The starting design was an antibody Fv modelled against large ribosomal subunit protein uL18 from the Patescibacteria group. VH lay against the target's helices, while VL reached mainly the adjoining loops.

Target: MIHQVTIKQRRSKRVARIRAALVGSVRRPRLAIFRSHRSLYGQLIDDEKQITIGSVKTGGTNTASGSALGTSIIDLCRKKKIKQLIFDRGGYKYHGVIKQVADTVREGGIIV

Starting design: VH: EVTLKESGPALVKPTQTLTLTCTFSGFSLATDNGSVGWIRQPPGKALEWLANILFTNLKFYNPSLKNRLTISKDTSKNQVVLTMTNMDPVDTATYYCARLRSGYFDVWGQGTMVTVSS VL: DIQMTQSPSSLSASVGDRVTITCLASEDIYKRLAWYQQKPGKAPKLLIYAADKLQSGVPSRFSGSGSGTDYTLTISSLQPEDFATYYCQQYLGYSSTFGGGTKVEIK

The predicted pose of the binder on its target:
């Protein structure tokens, strides 16, 4: 109980600091990354209008899943004519799967 | 150490389909996250981008040519293949394949000249 | 579709001259710009990527600058081996466009 609340509290504080510095727009949406036990999620968010432009999900949480999510993000950006993103790692460390998502998106010519 | 080499016919008749192959040495399409593009250059004219294939198999085509182009990869042969349909004399050019990095090309093949003539 | 206007189309210069070549994009390309050198009968060679980053093995007399729509390649002191045609390339997003080229000739 107390141990779970403390871990949630620390992550919430990190997320709040990141969100304070990152404001997505229609021309440069915020790419928010979430990681559940079995899945990776990505959302493109226009913070100025407070809308989600689109979202994608992939099964698994390994590096290959990071590449698959990145590919889906590129496809979503192409459909919506988005060429720039603000990367929001969601309080996760920038390595491994999270880094692989960003690297894959960059290969699609999208500024991250 | 990384090299690319284009191969295909030097002469193609109008309306025929051109198939070009890019073969890689010094890296593996299967394991090294290789992305590849094709560019052409008519004699005495500027470079024109044709198509890219990313390491994730995502494909991009020049919008003015996209109904004529198909790009694919064969990782077992370490090759990328470009097919261009309905060739015309204006398509006479040197065709290059090149290694793609985030949209720019850091290593180029030597190019192969393709002439389209009756 | 992003258009690239490269100027001049040709120029004549002497060894030791400072040479500048410009590319204008029809819209902001956020420094997603590369410069290439091509000698007659040879494939292009990458010089600069991301507008201002020098490719490994390229002499430091080559430099790139610019932002927004306006970009420049500079050769600070032209050498005999620099007489070639130069191309810019925009690579923003999922398509790409080359400039028309600039031929640098010896005086």
């Amino acid at each position: 109980m107390i141990h779970q609340v403390t871990i949630k509290q620390r992550r919430s504080k990190r997320v709040a600091r990141i969100r304070a510095a990152l404001v997505g727009s229609v021309r440069r949406p915020r790419l928010a990354i979430f990681r559940s036990h079995r899945s990776l999620y990505g959302q493109l968010i226009d913070d100025e209008k407070q809308i989600t432009i689109g979202s994608v999900k992939t099964g698994g949480t390994n590096t290959a899943s990071g590449s698959a999510l990145g590919t889906s993000i590129i496809d979503l950006c192409r459909k919506k004519k988005i060429k720039q993103l603000i990367f929001d790692r969601g309080g996760y460390k920038y390595h491994g799967v999270i880094k692989q998502v960003a690297d894959t998106v960059r290969e699609g010519g999208i500024i991250v | 150490e990384v090299t690319l080499k284009e191969s295909g016919p030097a002469l193609v008749k109008p309306t025929q389909t051109l198939t070009l192959t890019c073969t890689f040495s010094g890296f593996s399409l299967a394991t090294d996250n290789g992305s590849v593009g094709w560019i052409r250059q008519p004699p005495g004219k500027a470079l024109e981008w044709l198509a890219n294939i990313l390491f994730t198999n995502l494909k991009f085509y020049n919008p003015s040519l996209k109904n004529r182009l198909t790009i694919s990869k064969d990782t077992s042969k370490n090759q990328v293949v470009l097919t261009m349909t309905n060739m015309d004399p204006v398509d006479t050019a040197t065709y290059y394949c090149a290694r793609l990095r985030s949209g720019y090309f850091d290593v180029w093949g030597q190019g192969t000249m393709v002439t389209v003539s009756s | 579709d992003i258009q690239m206007t490269q100027s001049p189309s040709s120029l004549s210069a002497s060894v030791g001259d400072r040479v500048t070549i410009t590319c204008l994009a029809s819209e902001d390309i956020y420094k997603r710009l590369a410069w290439y050198q091509q000698k007659p009968g040879k494939a292009p060679k990458l010089l600069i990527y991301a507008a201002d980053k020098l490719q490994s093995g390229v002499p430091s007399r080559f430099s790139g600058s610019g932002s927004g729509t306006d970009y420049t390649l500079t050769i600070s002191s032209l050498q005999p081996e620099d007489f070639a045609t130069y191309y810019c390339q925009q690579y923003l997003g999922y398509s790409s466009t080359f400039g028309g080229g600039t031929k640098v000739e010896i005086k």

Residues are numbered sequentially along each chain, not by an antibody scheme. CDR-H2 covered target T71, I74, R78, T104 and E107, and CDR-H3 also met E107. CDR-L1 and CDR-L3 shared target I111, with CDR-L3 extending to C77 and R78.

All structures and effects here were computed predictions, and binding was never measured. Each candidate was built on and compared with the reference, the best design up to that point.

## Candidate 1: VL position 30

The substitution was Y to W at VL position 30, where the tyrosine hydrogen-bonded to target Q84 and lay against Q84 and I111. It was expected to reduce affinity sharply and was dropped. No reliable binding pose emerged. Tryptophan lacks the hydroxyl and may have been too broad for the site.

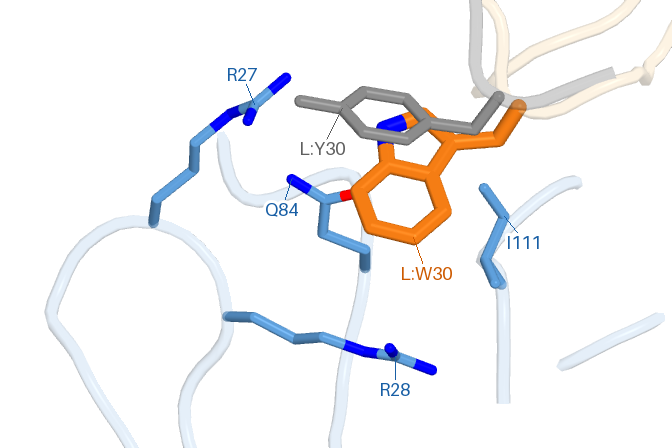
Y to W at VL position 30 beside target R27, Q84 and I111, with the old side chain gray, the new one orange and target residues blue. Throughout, dashed lines are the polar contacts of just the one model drawn; the discussion ignores those that don't recur across predictions.

## Candidate 2: VH position 35

VH S35 only grazed target E107 before the substitution of S to Y at position 35. A large reduction in affinity was predicted, so serine stayed. The complex could not be modelled with confidence, perhaps because there was no room for a ring.

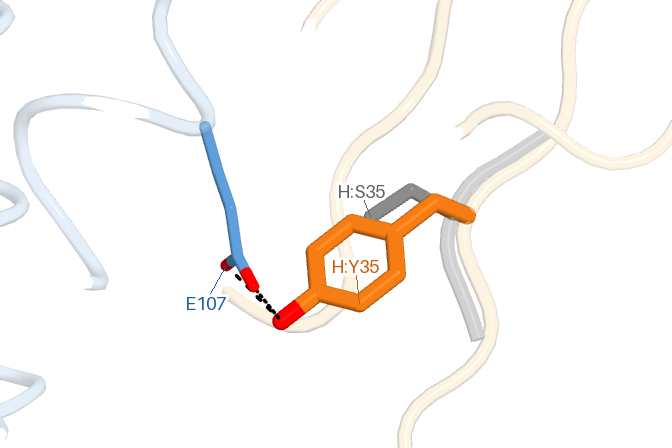
S to Y at VH position 35, with target E107.

## Candidate 3: VL position 94

Y to F at VL position 94 removed the hydroxyl from a ring resting on target C77, R78 and K83. This was expected to enhance affinity, and the candidate became the reference. F94 kept C77 and R78 and exchanged K83 for I82 and I110. Without a polar tip, the ring probably settled more easily among these nonpolar side chains.

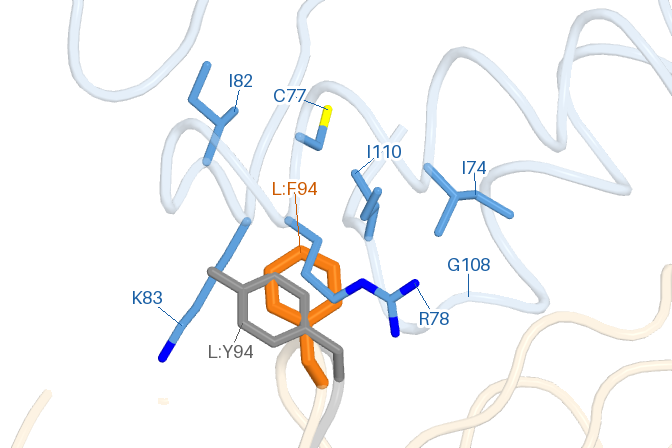
Y to F at VL position 94 among target C77, R78, I82, K83 and I110.

## Candidate 4: VH position 55

F to Y at VH position 55 added a hydroxyl to a ring lying against target T104 and E107. Predicted affinity hardly moved, and phenylalanine was retained. Y55 still touched E107 and hydrogen-bonded to target Q100 and T104. Those bonds may only have repaid the cost of taking polar groups out of water.

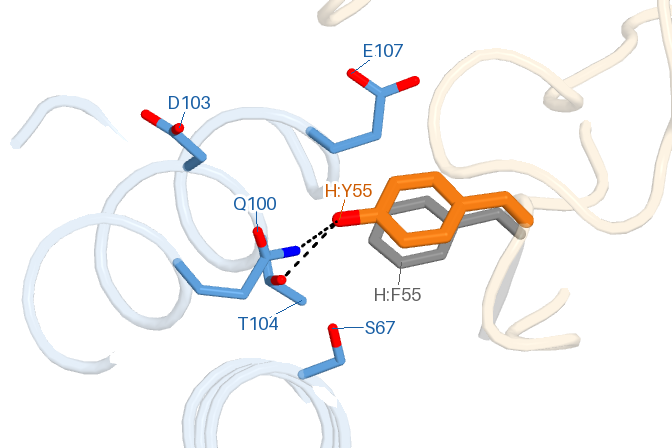
F to Y at VH position 55 near target Q100, T104 and E107.

## Candidate 5: VH position 102

In CDR-H3, S to E at VH position 102 replaced a residue that made a backbone hydrogen bond with target E107. The substitution was expected to enhance affinity and was carried forward. E102 preserved the bond and also leaned on target R106. Its longer side chain likely supplied the reach, with a charge suited to arginine, although no salt bridge was modelled.

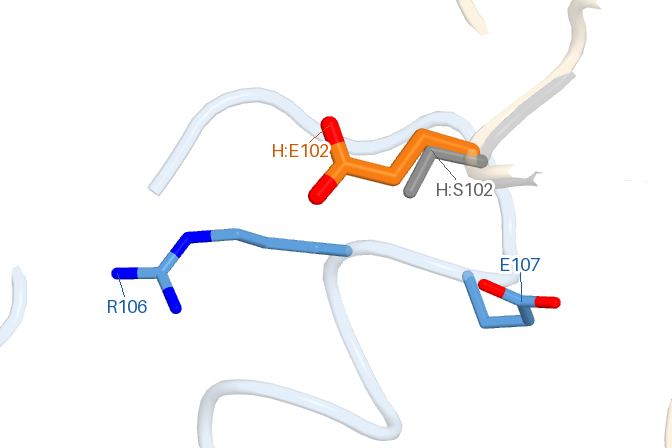
S to E at VH position 102, with target R106 and E107.

## Candidate 6: VH positions 55 and 102

This candidate combined F to N at VH position 55 with E to D at VH position 102. F55 had covered target T104 and E107, while E102 engaged R106 and E107. Predicted affinity fell steeply, and neither was kept. N55 made no lasting contact, D102 brought its negative charge near E107, and VH T56 lost its hydrogen bond to target T71. Lost packing and repulsion could both have contributed.

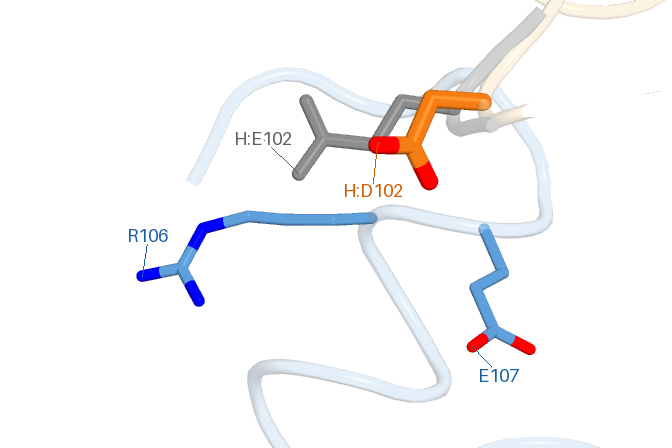
E to D at VH position 102, with target R106 and E107.

## Candidate 7: VL position 92

VL L92 sat against target K83 and I111. Changing L to D at position 92 was expected to reduce affinity greatly, so leucine remained. No dependable pose was found. Despite the nearby lysine, this site seemed to need nonpolar surface, which aspartate lacks.

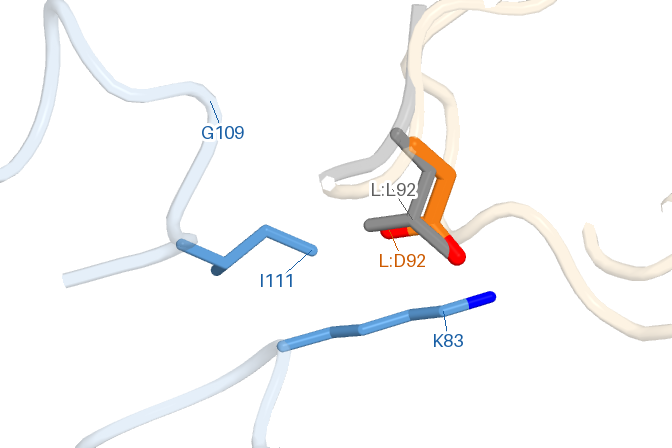
L to D at VL position 92 beside target K83, G109 and I111.

## Candidate 8: VH position 55

F to L at VH position 55 put a smaller hydrophobic group in place of the ring on target T104 and E107. Reduced affinity was predicted, and the reference stood. L55 had no stable hold on the target, and VH S35 lost its contact with E107, including a hydrogen bond. Hydrophobicity alone apparently could not replace an aromatic ring's reach and flat face.

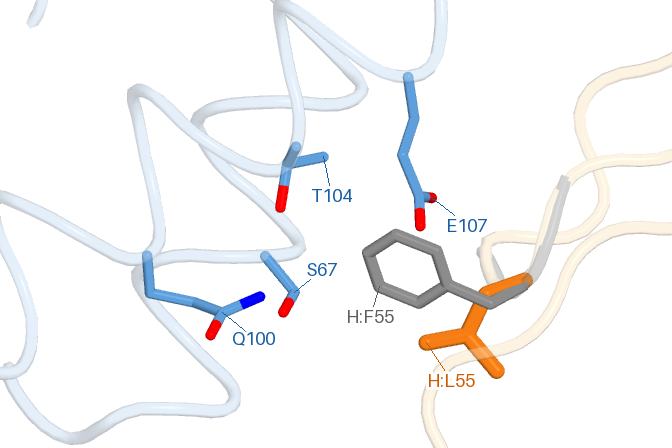
F to L at VH position 55 near target T104 and E107.

## Candidate 9: VH position 35

S to Y at VH position 35 returned, now in a reference whose serine touched and hydrogen-bonded to target E107. Again it was expected to reduce affinity severely and was discarded. Y35 touched E107 without the bond, VH F55 came off T104 and E107, and VH E102 ended up near the like-charged E107. The added bulk probably displaced its neighbours.

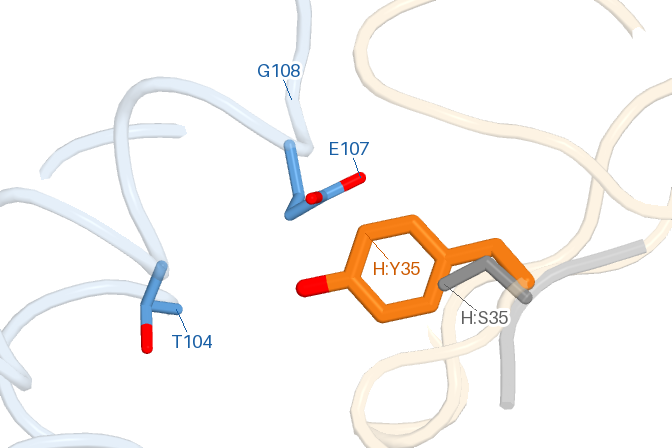
S to Y at VH position 35, with target T104, E107 and G108.

## Candidate 10: VH position 58 and VL position 32

L to F at VH position 58 came with R to E at VL position 32. The old residues contacted target I74 and I111, respectively. Together the substitutions were predicted to reduce affinity heavily, and both were dropped. With no trustworthy pose, the effects of added bulk and reversed charge could not be explained or separated.

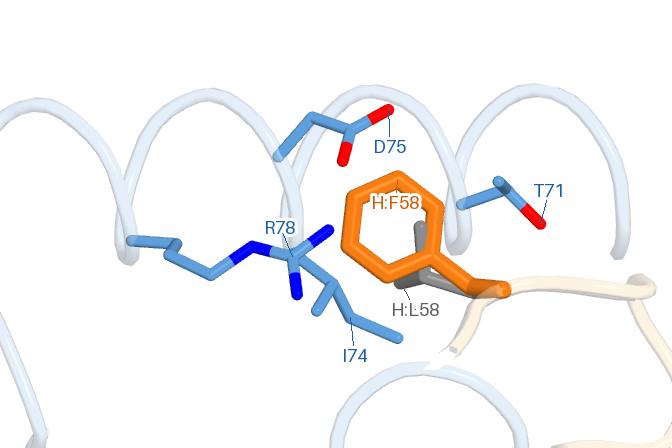
L to F at VH position 58, overlaid on the reference pose near target T71, I74, D75 and R78.

## Candidate 11: VH positions 35 and 101

Here VH carried S to D at position 35 and R to L at position 101. S35 had hydrogen-bonded to target E107, which R101 only brushed. Much lower affinity was expected, leaving the reference unchanged. The pose was uncertain, but adding a negative charge and removing a positive one near E107 may have repelled it.

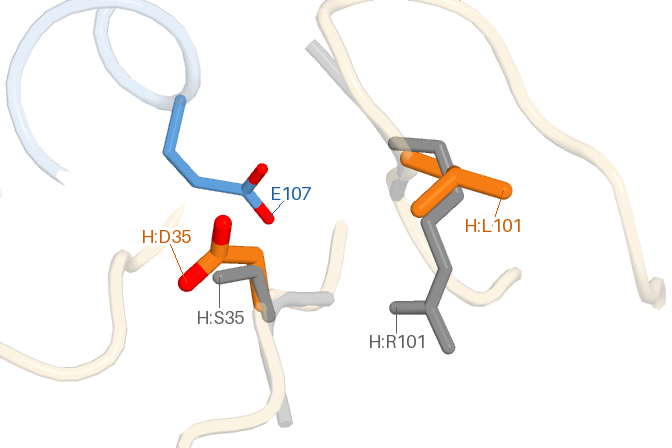
S to D at VH position 35 and R to L at VH position 101, overlaid on the reference pose with target E107.

## Candidate 12: VL position 94

F to D at VL position 94 replaced the ring nestled against target C77, R78, I82 and I110. The predicted loss of affinity was large, so F94 stayed. D94 formed a salt bridge with R78, and VL E27 formed one with target K83, but the contacts with C77, I82 and I110 vanished. Charge pairing apparently could not make up for that hydrophobic packing.

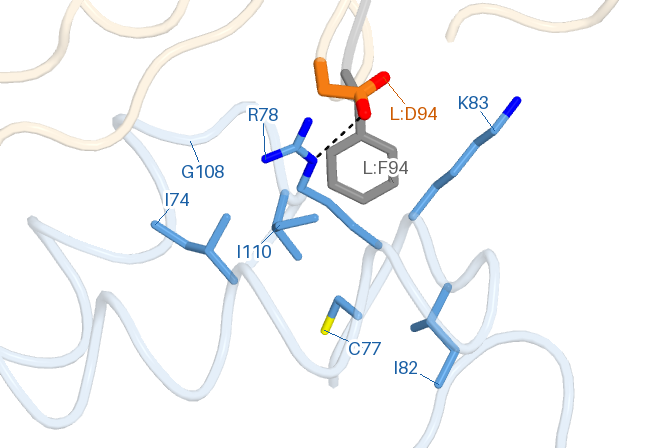
F to D at VL position 94 among target C77, R78, I82 and I110.

## Candidate 13: VL position 94

F to W at VL position 94 enlarged the same ring on target C77, R78, I82 and I110. It was expected to reduce affinity markedly and was not adopted. W94 gained target K81 and K83 but lost I110, while VH S35 and L54 let go of target E107. The larger ring may have shifted the whole Fv.

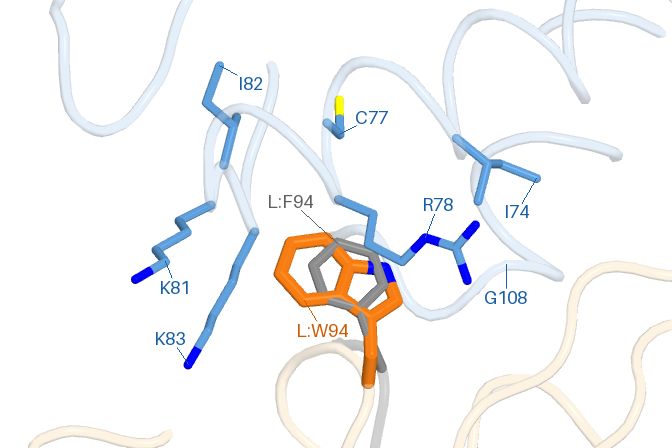
F to W at VL position 94 among target C77, R78, K81, I82 and K83.

## Candidate 14: VH positions 59 and 100

VH received K to D at position 59 and L to A at position 100. K59 had made a backbone hydrogen bond with target R78, and L100 scarcely reached E107. The pair was expected to enhance affinity and entered the reference. Both contacts persisted. Elsewhere, VH N33 hydrogen-bonded to target Q100, VH S35 traded packing on E107 for a backbone hydrogen bond, and VH F60 reached target G108. The loops seem to have reseated, though neither substitution could be credited alone.

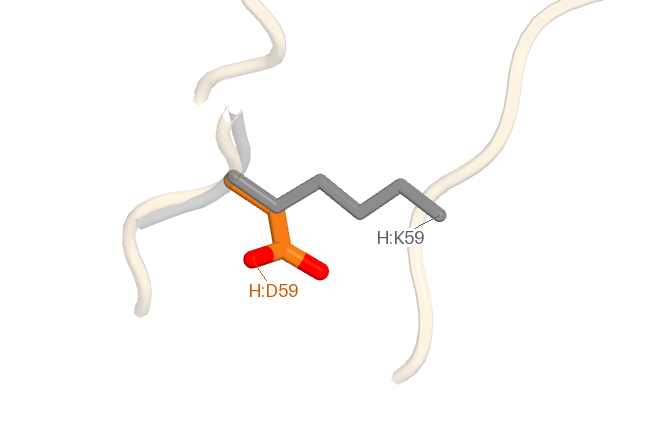
K to D at VH position 59, with no target residue near enough to draw.

## Candidate 15: VH position 58

L to I at VH position 58 moved the branch point of a side chain touching target T71 and I74. Affinity was expected to stay about level, and leucine was kept. I58 met the same residues, suggesting that either shape served.

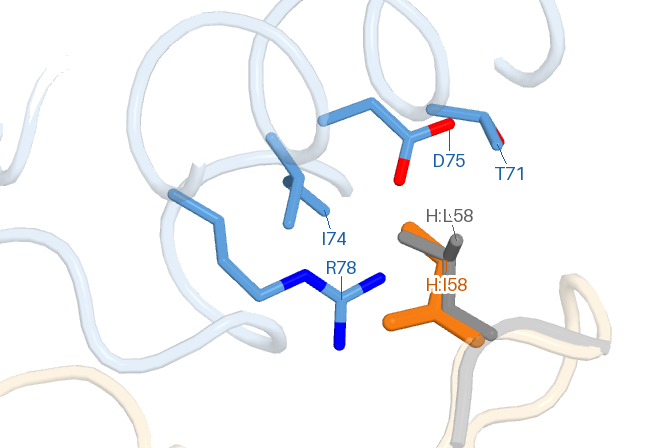
L to I at VH position 58 beside target T71 and I74.

## Candidate 16: VL position 92

L to F at VL position 92 introduced a ring where leucine met target K83 and I111. No appreciable change in affinity was predicted, so the reference held. F92 added a contact with target Q84, but VL Y30 lost its hydrogen bond to that residue, and the two effects may have cancelled.

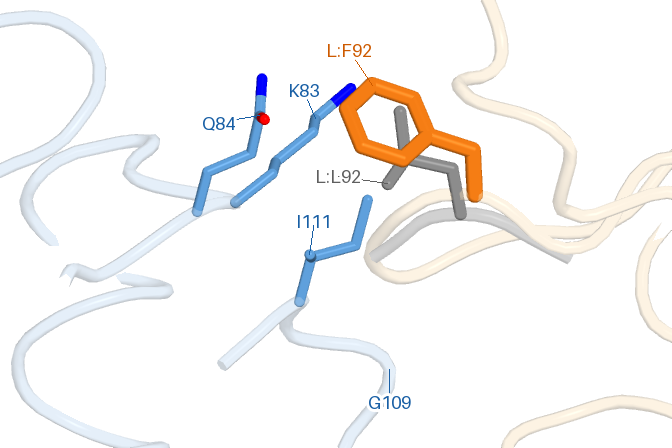
L to F at VL position 92 beside target K83, Q84 and I111.

## Candidate 17: VL position 93

VL G93 was hydrogen-bonded to target G109, backbone to backbone. G to E at position 93 was expected to reduce affinity drastically and was rejected. The Fv could not be placed reliably. Such a close backbone approach probably left little space for a side chain.

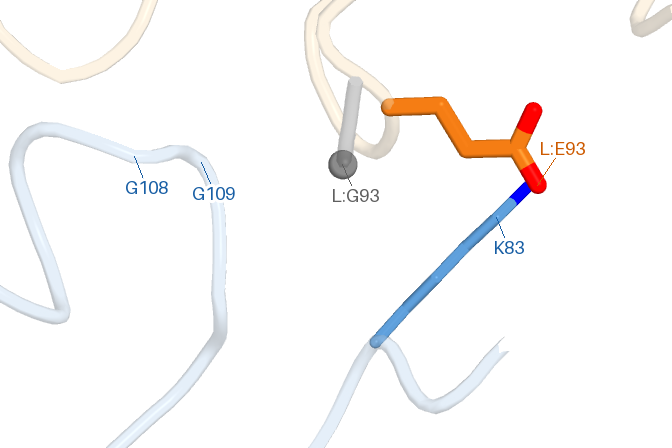
G to E at VL position 93, overlaid on the reference pose with target K83, G108 and G109.

## The resulting design

Candidate 14 was the best overall, with a confidently modelled interface and far higher predicted affinity than the start. It carried Y to F at VL position 94 and, in VH, K to D at position 59, L to A at position 100 and S to E at position 102.

Final design: VH: EVTLKESGPALVKPTQTLTLTCTFSGFSLATDNGSVGWIRQPPGKALEWLANILFTNLDFYNPSLKNRLTISKDTSKNQVVLTMTNMDPVDTATYYCARAREGYFDVWGQGTMVTVSS VL: DIQMTQSPSSLSASVGDRVTITCLASEDIYKRLAWYQQKPGKAPKLLIYAADKLQSGVPSRFSGSGSGTDYTLTISSLQPEDFATYYCQQYLGFSSTFGGGTKVEIK

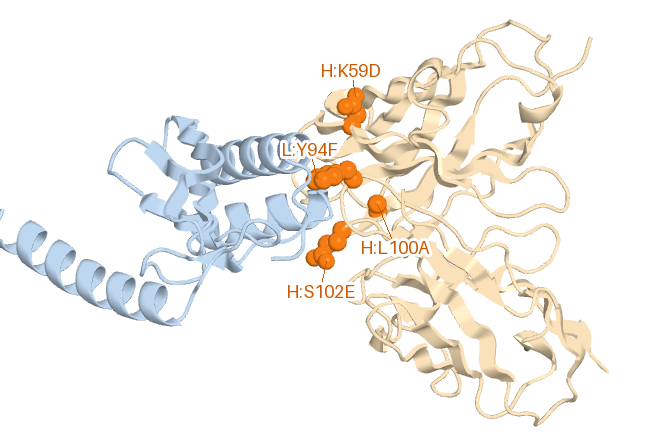
The final complex, with the target pale blue, the binder pale orange and the substituted side chains as orange spheres.

Against this target, the predictions favored closely fitted nonpolar side chains: phenylalanine at VL 94 for the patch around target I82 and I110, leucine or phenylalanine at VL 92 over I111, and leucine or isoleucine at VH 58 over I74. They also favored keeping VL Y30 at target Q84 and VL G93 against the G109 backbone.

Around target E107, they preferred a small serine at VH 35, phenylalanine or tyrosine at VH 55, and a glutamate at VH 102 long enough to reach target R106. VH D59 and A100 were supported only as a pair. The predictions argued against oversized rings at VH 35, VL 30 and VL 94, against acids at VL 92 to 94, even one forming a salt bridge, and more tentatively against negative charge close to E107.